# Fitting a helical minibinder to a bacterial acetyl-CoA hydrolase

How does a small helical protein hold a surface that mixes greasy strands, exposed loop backbone and charged arginines? Burying nonpolar surface pays, but every polar group stripped of water needs a new partner. That is the problem posed by this site on a bacterial acetyl-CoA hydrolase. All the structures and effects we discuss come from computation, not from experiment.

Here is the target: MNQNADADITLRFLAEPSDVNFGGNVHGGNVMKWIDHAGYTCAANWSSAYCVTAYVGGIRFLKPISVGDLVELKAELMHTGRTSMHISVSVHARNPRDRERRFTTHCILVFVALDDSGKPLRIRDFEPVTEHSKRLNAYAKRMIELREQLQTESQSFLSTMEA

And here is our 82-residue starting binder: HNFAAIYYSANPDEQAFVASFMHLAQKAQALLDDPDADQDDIDKMISNLEDLRDYHEEELPDIDGSEVLAEIERIIERLKGR

Computed backbone of the complex, before any changes:
Amino acid sequence: MNQNADADITLRFLAEPSDVNFGGNVHGGNVMKWIDHAGYTCAANWSSAYCVTAYVGGIRFLKPISVGDLVELKAELMHTGRTSMHISVSVHARNPRDRERRFTTHCILVFVALDDSGKPLRIRDFEPVTEHSKRLNAYAKRMIELREQLQTESQSFLSTMEA
Amino acid sequence: HNFAAIYYSANPDEQAFVASFMHLAQKAQALLDDPDADQDDIDKMISNLEDLRDYHEEELPDIDGSEVLAEIERIIERLKGR
């Protein structure tokens, strides 16, 4: 039971004027920074170790975030490897004066736990027990399989660029 | 550095090795750029890089780490030259 209490983190705050671009919407770079922070917090909390980002995949900017929106980031552990944590970060936003929440952004991050010498550290396994966590786990495993195909295509293309 | 080609690796152990290397390389470069760097910090960084090299040999024998290993050795030599 307490294992899964450590498996997610939620951050909530109001988007501030300092976060915006010239059009009054939150700059995508700031959203990425928030996503990384939420993901890191989840990974560090699970592993009790210093972590580094190993992979950023599938970022989708679906809807804008405005100044004054209540922003909610939910970072959820999906899957653990030997030293790695696959984390889903979902971003929702709403005007605090409005009931409608908008799903604005989603990303999958992979963090690696490091020991004091900076080499990869073996971490405890995550076992999904709820239907929701089982769906997340299955999705993470599917994305790992698909990344092999992406690697093959990317390596073929990138080899033409090295000349 | 050719580490962009490794960035898309589907192998989680290769990604972890590269992530560890990037972390250590960044810290090592900060030491190399600091004329007042403490020798104990330099010696510890050398040891950490050697430990990462040994980690690859011992735990990841099936993963081609040749580009990263070459960079590890180059950074170690630069640190020893301080």

Each round makes a few swaps in the incumbent, the best binder so far. Because swaps arrive together, we can rarely assign an outcome to just one.

## The second helix and its neighbors

We begin with F17Y+S20F+L60P, which is predicted to weaken binding. The binder's Ser20 hydrogen-bonds to the backbone of target Gly118; phenylalanine lies against that loop but cannot make the bond. The pose shifts, and binder Asp13 loses its salt bridge to target Arg82. The other swapped positions have little contact before or after.

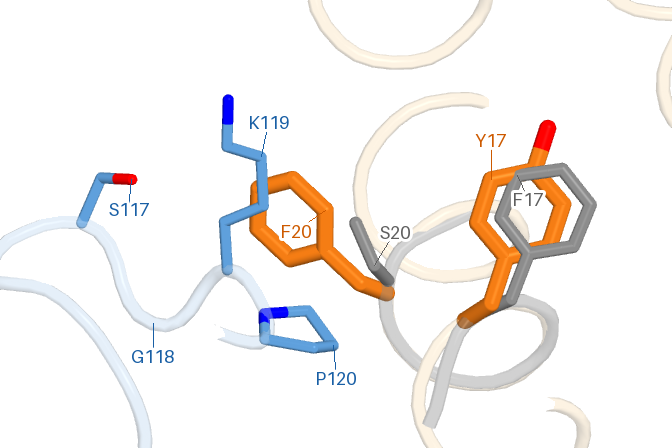
S20F and F17Y near target Gly118 and Pro120, with the old binder laid onto the new pose, old side chains gray, new ones orange and target residues blue. The close-ups each come from a single predicted structure, whose polar contacts are dashed; the discussion ignores those that don't recur across predictions.

A5V+N48L scores below the incumbent. Binder Leu48 still rests on target Ser117, but lacks the amide that bonded to its backbone, a plausible cost. Binder Val5 finds no steady partner.

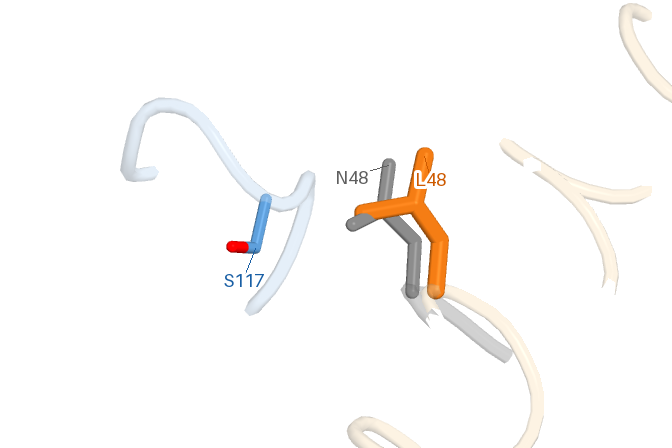
N48L beside target Ser117.

With F17A+L52Y, the design is less likely to bind, by the model. Both positions only graze the target, yet hydrogen bonds vanish elsewhere, from binder Asn48 to target Ser117 and from binder Tyr55 to target Arg82. Perhaps these swaps disturb how the binder's helices sit together.

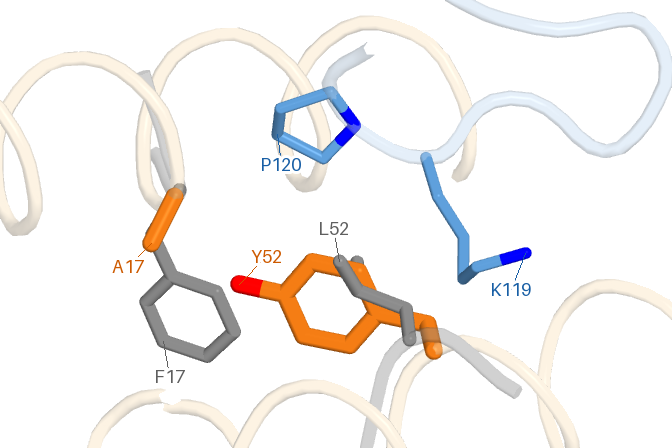
L52Y and F17A near target Lys119 and Pro120.

Next, D13E+A19E scores far below the incumbent. The model finds no convincing arrangement, so we cannot read the new contacts. Binder Ala19 normally sits against target Ala54, and burying a charge there could be costly; lengthening binder Asp13 might also spoil its pairing with target Arg82.

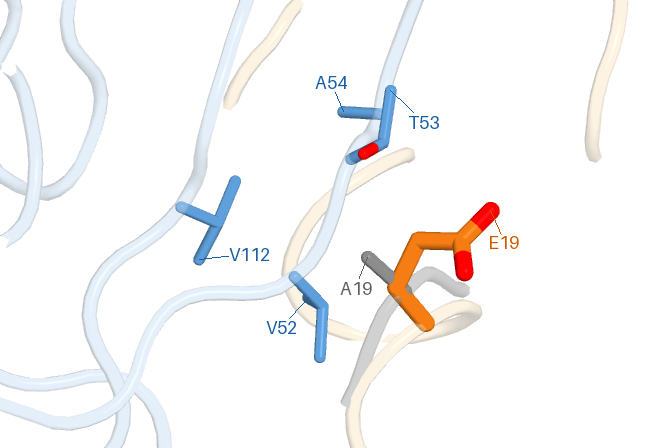
A19E with target Val52, Thr53, Ala54 and Val112.

## The strand face and its rim

Q15M+E50Q+D51E is predicted to strengthen binding and becomes the incumbent. Binder position 15 trades a hydrogen bond to target Arg147 for contact with target Ala54 and Val110, nonpolar partners that suit a flexible methionine. Binder Glu51, longer than the aspartate it replaces, now hydrogen-bonds to target Ser117. Either could help, while binder Gln50 makes no steady contact.

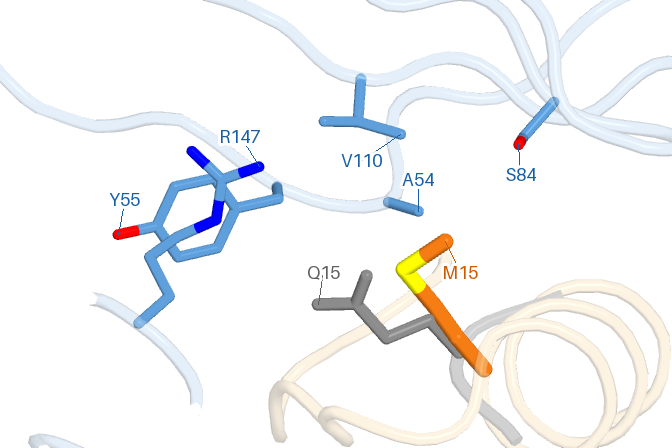
Q15M with target Ala54, Val110 and Arg147.

The pair A10Q+L52I is predicted to weaken binding. Binder position 10 still touches target Glu148 but loses its backbone hydrogen bond to target Gln151, possibly because the larger side chain repositions the loop. Binder Ile52 meets target Lys119 just as leucine does.

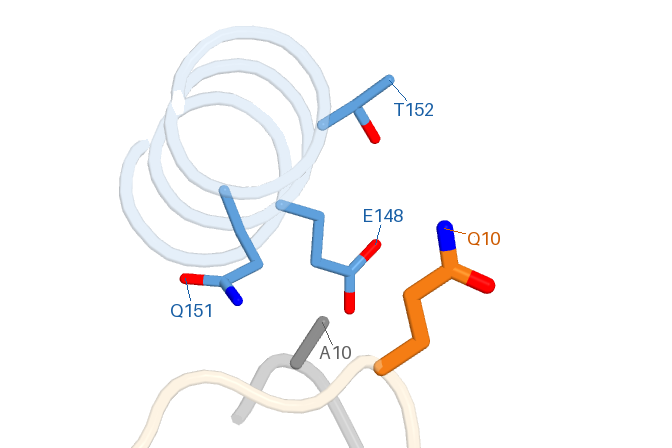
A10Q near target Glu148 and Gln151.

A19F+L52I also scores below the incumbent. Where binder Ala19 touches target Val112, phenylalanine spreads over Val52, Thr53 and Ala54 as well. But the pose shifts, binder Met15 leaves target Val110, and binder His23 leaves target Tyr50 and Val52. The ring seems to gain its contacts at its neighbors' expense.

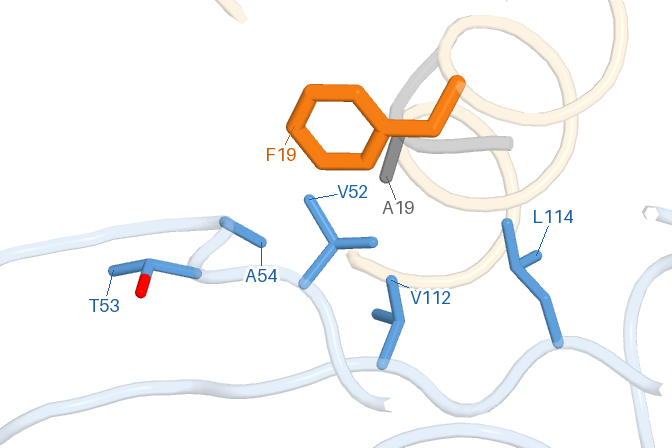
A19F against target Val52, Thr53, Ala54 and Val112.

P12E+H23Y makes the design more likely to bind, by the model, and we carry both swaps forward. Binder Pro12 has no steady partner, whereas glutamate hydrogen-bonds to the side chain and backbone of target Ser84. Binder Tyr23 keeps histidine's contacts with target Tyr50, Val52 and Leu114 and extends to Gly118. A larger aromatic ring plausibly suits this mostly nonpolar patch.

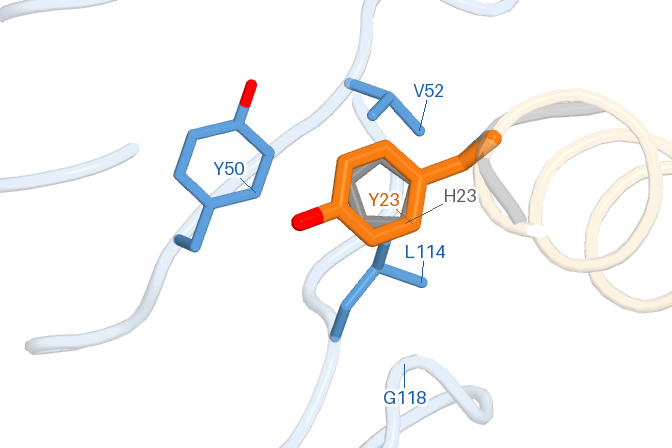
H23Y among target Tyr50, Val52, Leu114 and Gly118.

## Around the target's Arg82 and Pro120

D13H+Y55F scores below our new incumbent. Both swaps remove a polar partner of target Arg82: the binder's Asp13 carboxylate and its Tyr55 hydroxyl. Binder Phe55 also loses its hold on target Lys119 and Pro120, suggesting that the hydroxyl helps position the ring.

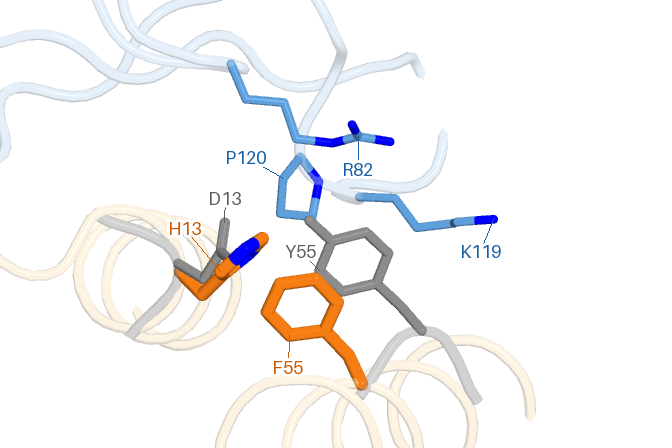
Y55F and D13H with target Arg82, Lys119 and Pro120.

S9P+E59D is predicted to weaken binding sharply. Neither original residue does more than brush the target, but the pose shifts and neighboring binder Ala10 loses its backbone bond to target Gln151. Proline restricts the backbone and may force this loop out of shape.

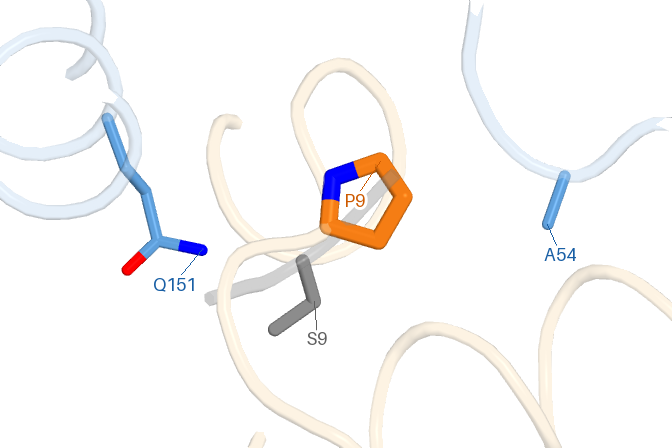
S9P near target Ala54 and Gln151.

With A5L+L24A, the design is much less likely to bind, by the model. Binder Leu24 covers target Gly118, which alanine fails to reach, and binder Leu52 comes off target Lys119. Binder Leu5 only skims target Thr53. These modest changes do not fully explain so large a drop.

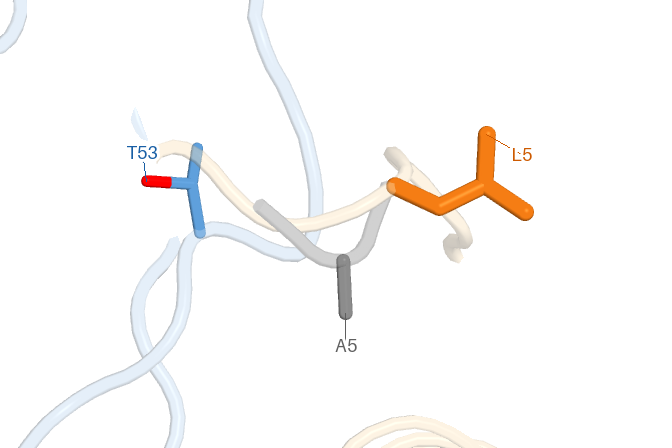
A5L beside target Thr53.

D13Y+F17V is predicted to weaken binding. Binder Tyr13 lies against target Arg82, but a neutral ring cannot supply the lost charge pairing. Binder Val17, like phenylalanine before it, hardly meets target Pro120.

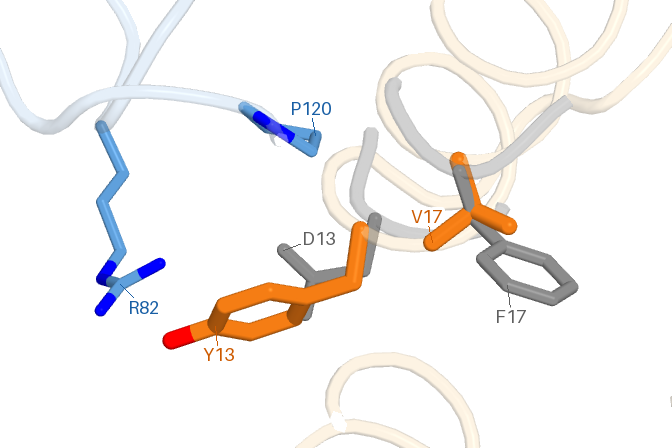
D13Y and F17V with target Arg82 and Pro120.

Then comes D13A+N48L, scoring below the incumbent. Binder Ala13 loses touch with target Arg82 altogether. In this incumbent, binder Asn48 merely rests on target Ser117, as leucine does, so the missing salt bridge is the likelier explanation.

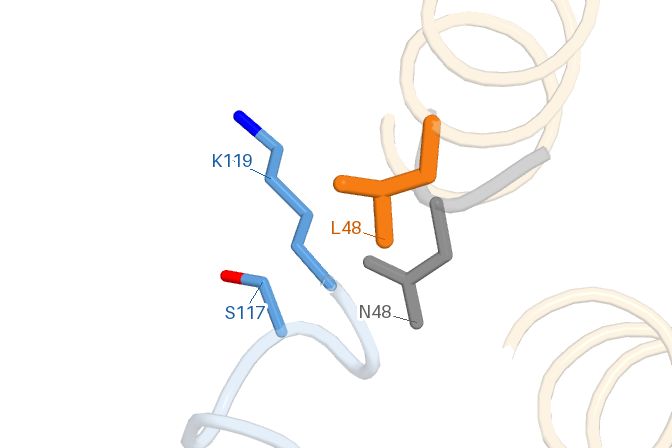
N48L near target Ser117 and Lys119.

S9E+S20A scores about level with the incumbent, which stays. Binder Ala20 keeps contact with target Pro120 but gives up the bond to Gly118, and binder Glu9 just grazes target Arg82. The pose shifts, and a new salt bridge from binder Glu12 to target Arg147 may compensate. So a design can do without the serine's hydrogen bond.

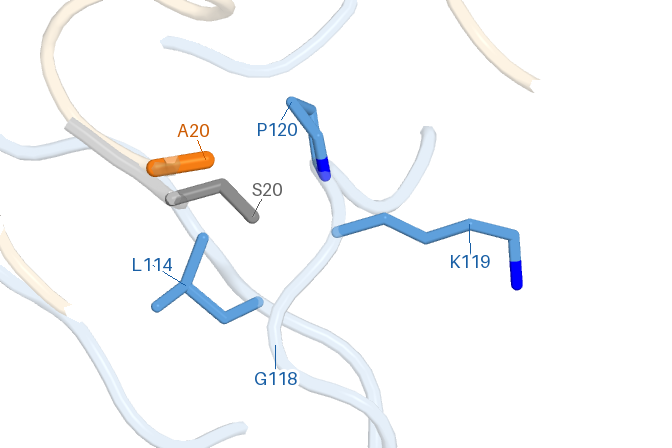
S20A near target Gly118 and Pro120.

A5T+Y55L leaves the design less likely to bind, by the model. Binder Leu55 retains target Pro120, but loses both the contact with Lys119 and the hydrogen bond to Arg82. Binder Thr5 has no steady partner. As with phenylalanine, the missing hydroxyl may matter.

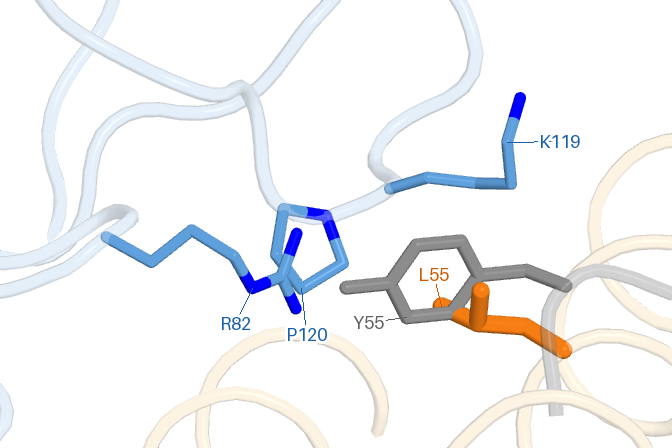
Y55L with target Arg82, Lys119 and Pro120.

A16I+F17L is predicted to weaken binding. Binder Ala16 nestles against target Val112 and Pro120; isoleucine also reaches target Ser84, but the pose shifts, hinting at crowding. Binder Leu17 loses even phenylalanine's faint contact with target Pro120.

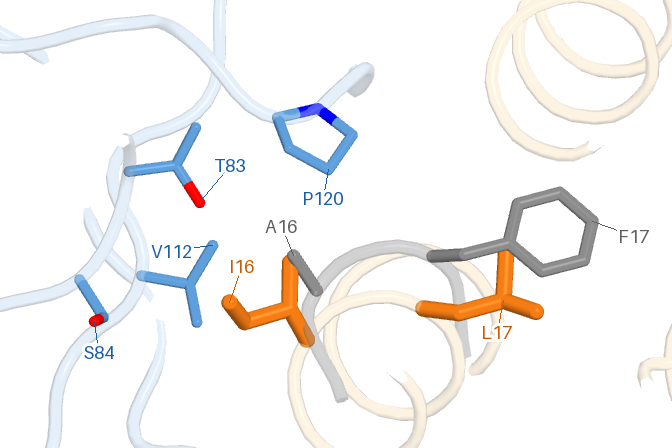
A16I and F17L near target Ser84, Val112 and Pro120.

## The first helix and the target's Arg147

Y8N+N11D scores above the incumbent and replaces it. Binder Tyr8 rests on the target's Tyr55 and Arg147, while asparagine scarcely touches them, and binder position 11 has no steady contact either way. The gains appear nearby: target Arg147 now bonds to the backbone of binder Ala10 and forms a salt bridge with binder Glu12. Removing the ring may free the arginine, or the added negative charge may attract it.

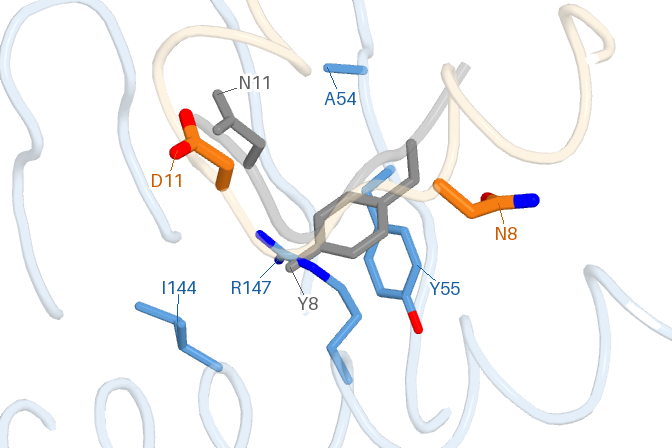
Y8N and N11D near target Tyr55 and Arg147.

## The whole interface

Our overall best carries Q15M+E50Q+D51E, P12E+H23Y and Y8N+N11D. It scores far above the starting design, and its predicted interface is confident.

Its sequence is: HNFAAIYNSADEDEMAFVASFMYLAQKAQALLDDPDADQDDIDKMISNLQELRDYHEEELPDIDGSEVLAEIERIIERLKGR

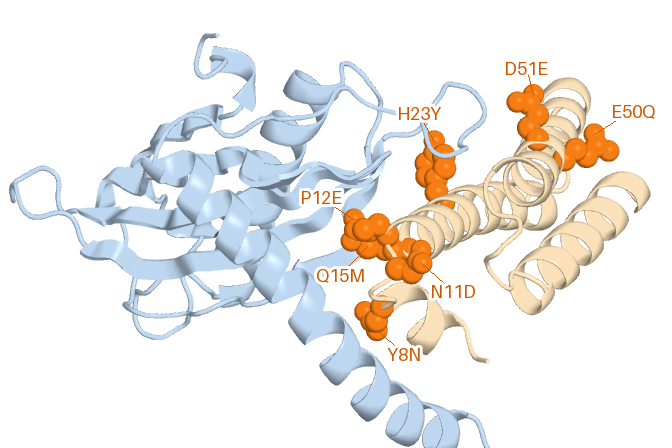
The final complex, with the target pale blue, the binder pale orange and side chains that differ from the start as orange spheres.

So what does this target want? The predictions favor a nonpolar center, with binder Met15 on target Ala54 and Val110, and binder Tyr23 on target Tyr50, Val52 and Leu114. Between them, they favor small side chains at binder positions 16, 19 and 20.

Around that center, they favor polar partners for the target's arginines. Binder Asp13 and Tyr55 hold target Arg82, while binder Glu12 and the backbone at positions 9 and 10 hold target Arg147. Along the target's loop, binder Glu51 bonds to Ser117, and binder Leu24 and Leu52 cover Gly118 and Lys119.

With the caution that every swap had company, the predictions argue against replacing binder Asp13 or Tyr55, trimming Leu24, placing proline at position 9, or putting charge at position 19. They also discourage bulk at binder positions 16, 19 and 20, where larger side chains can touch more of the target yet leave a design that scores lower.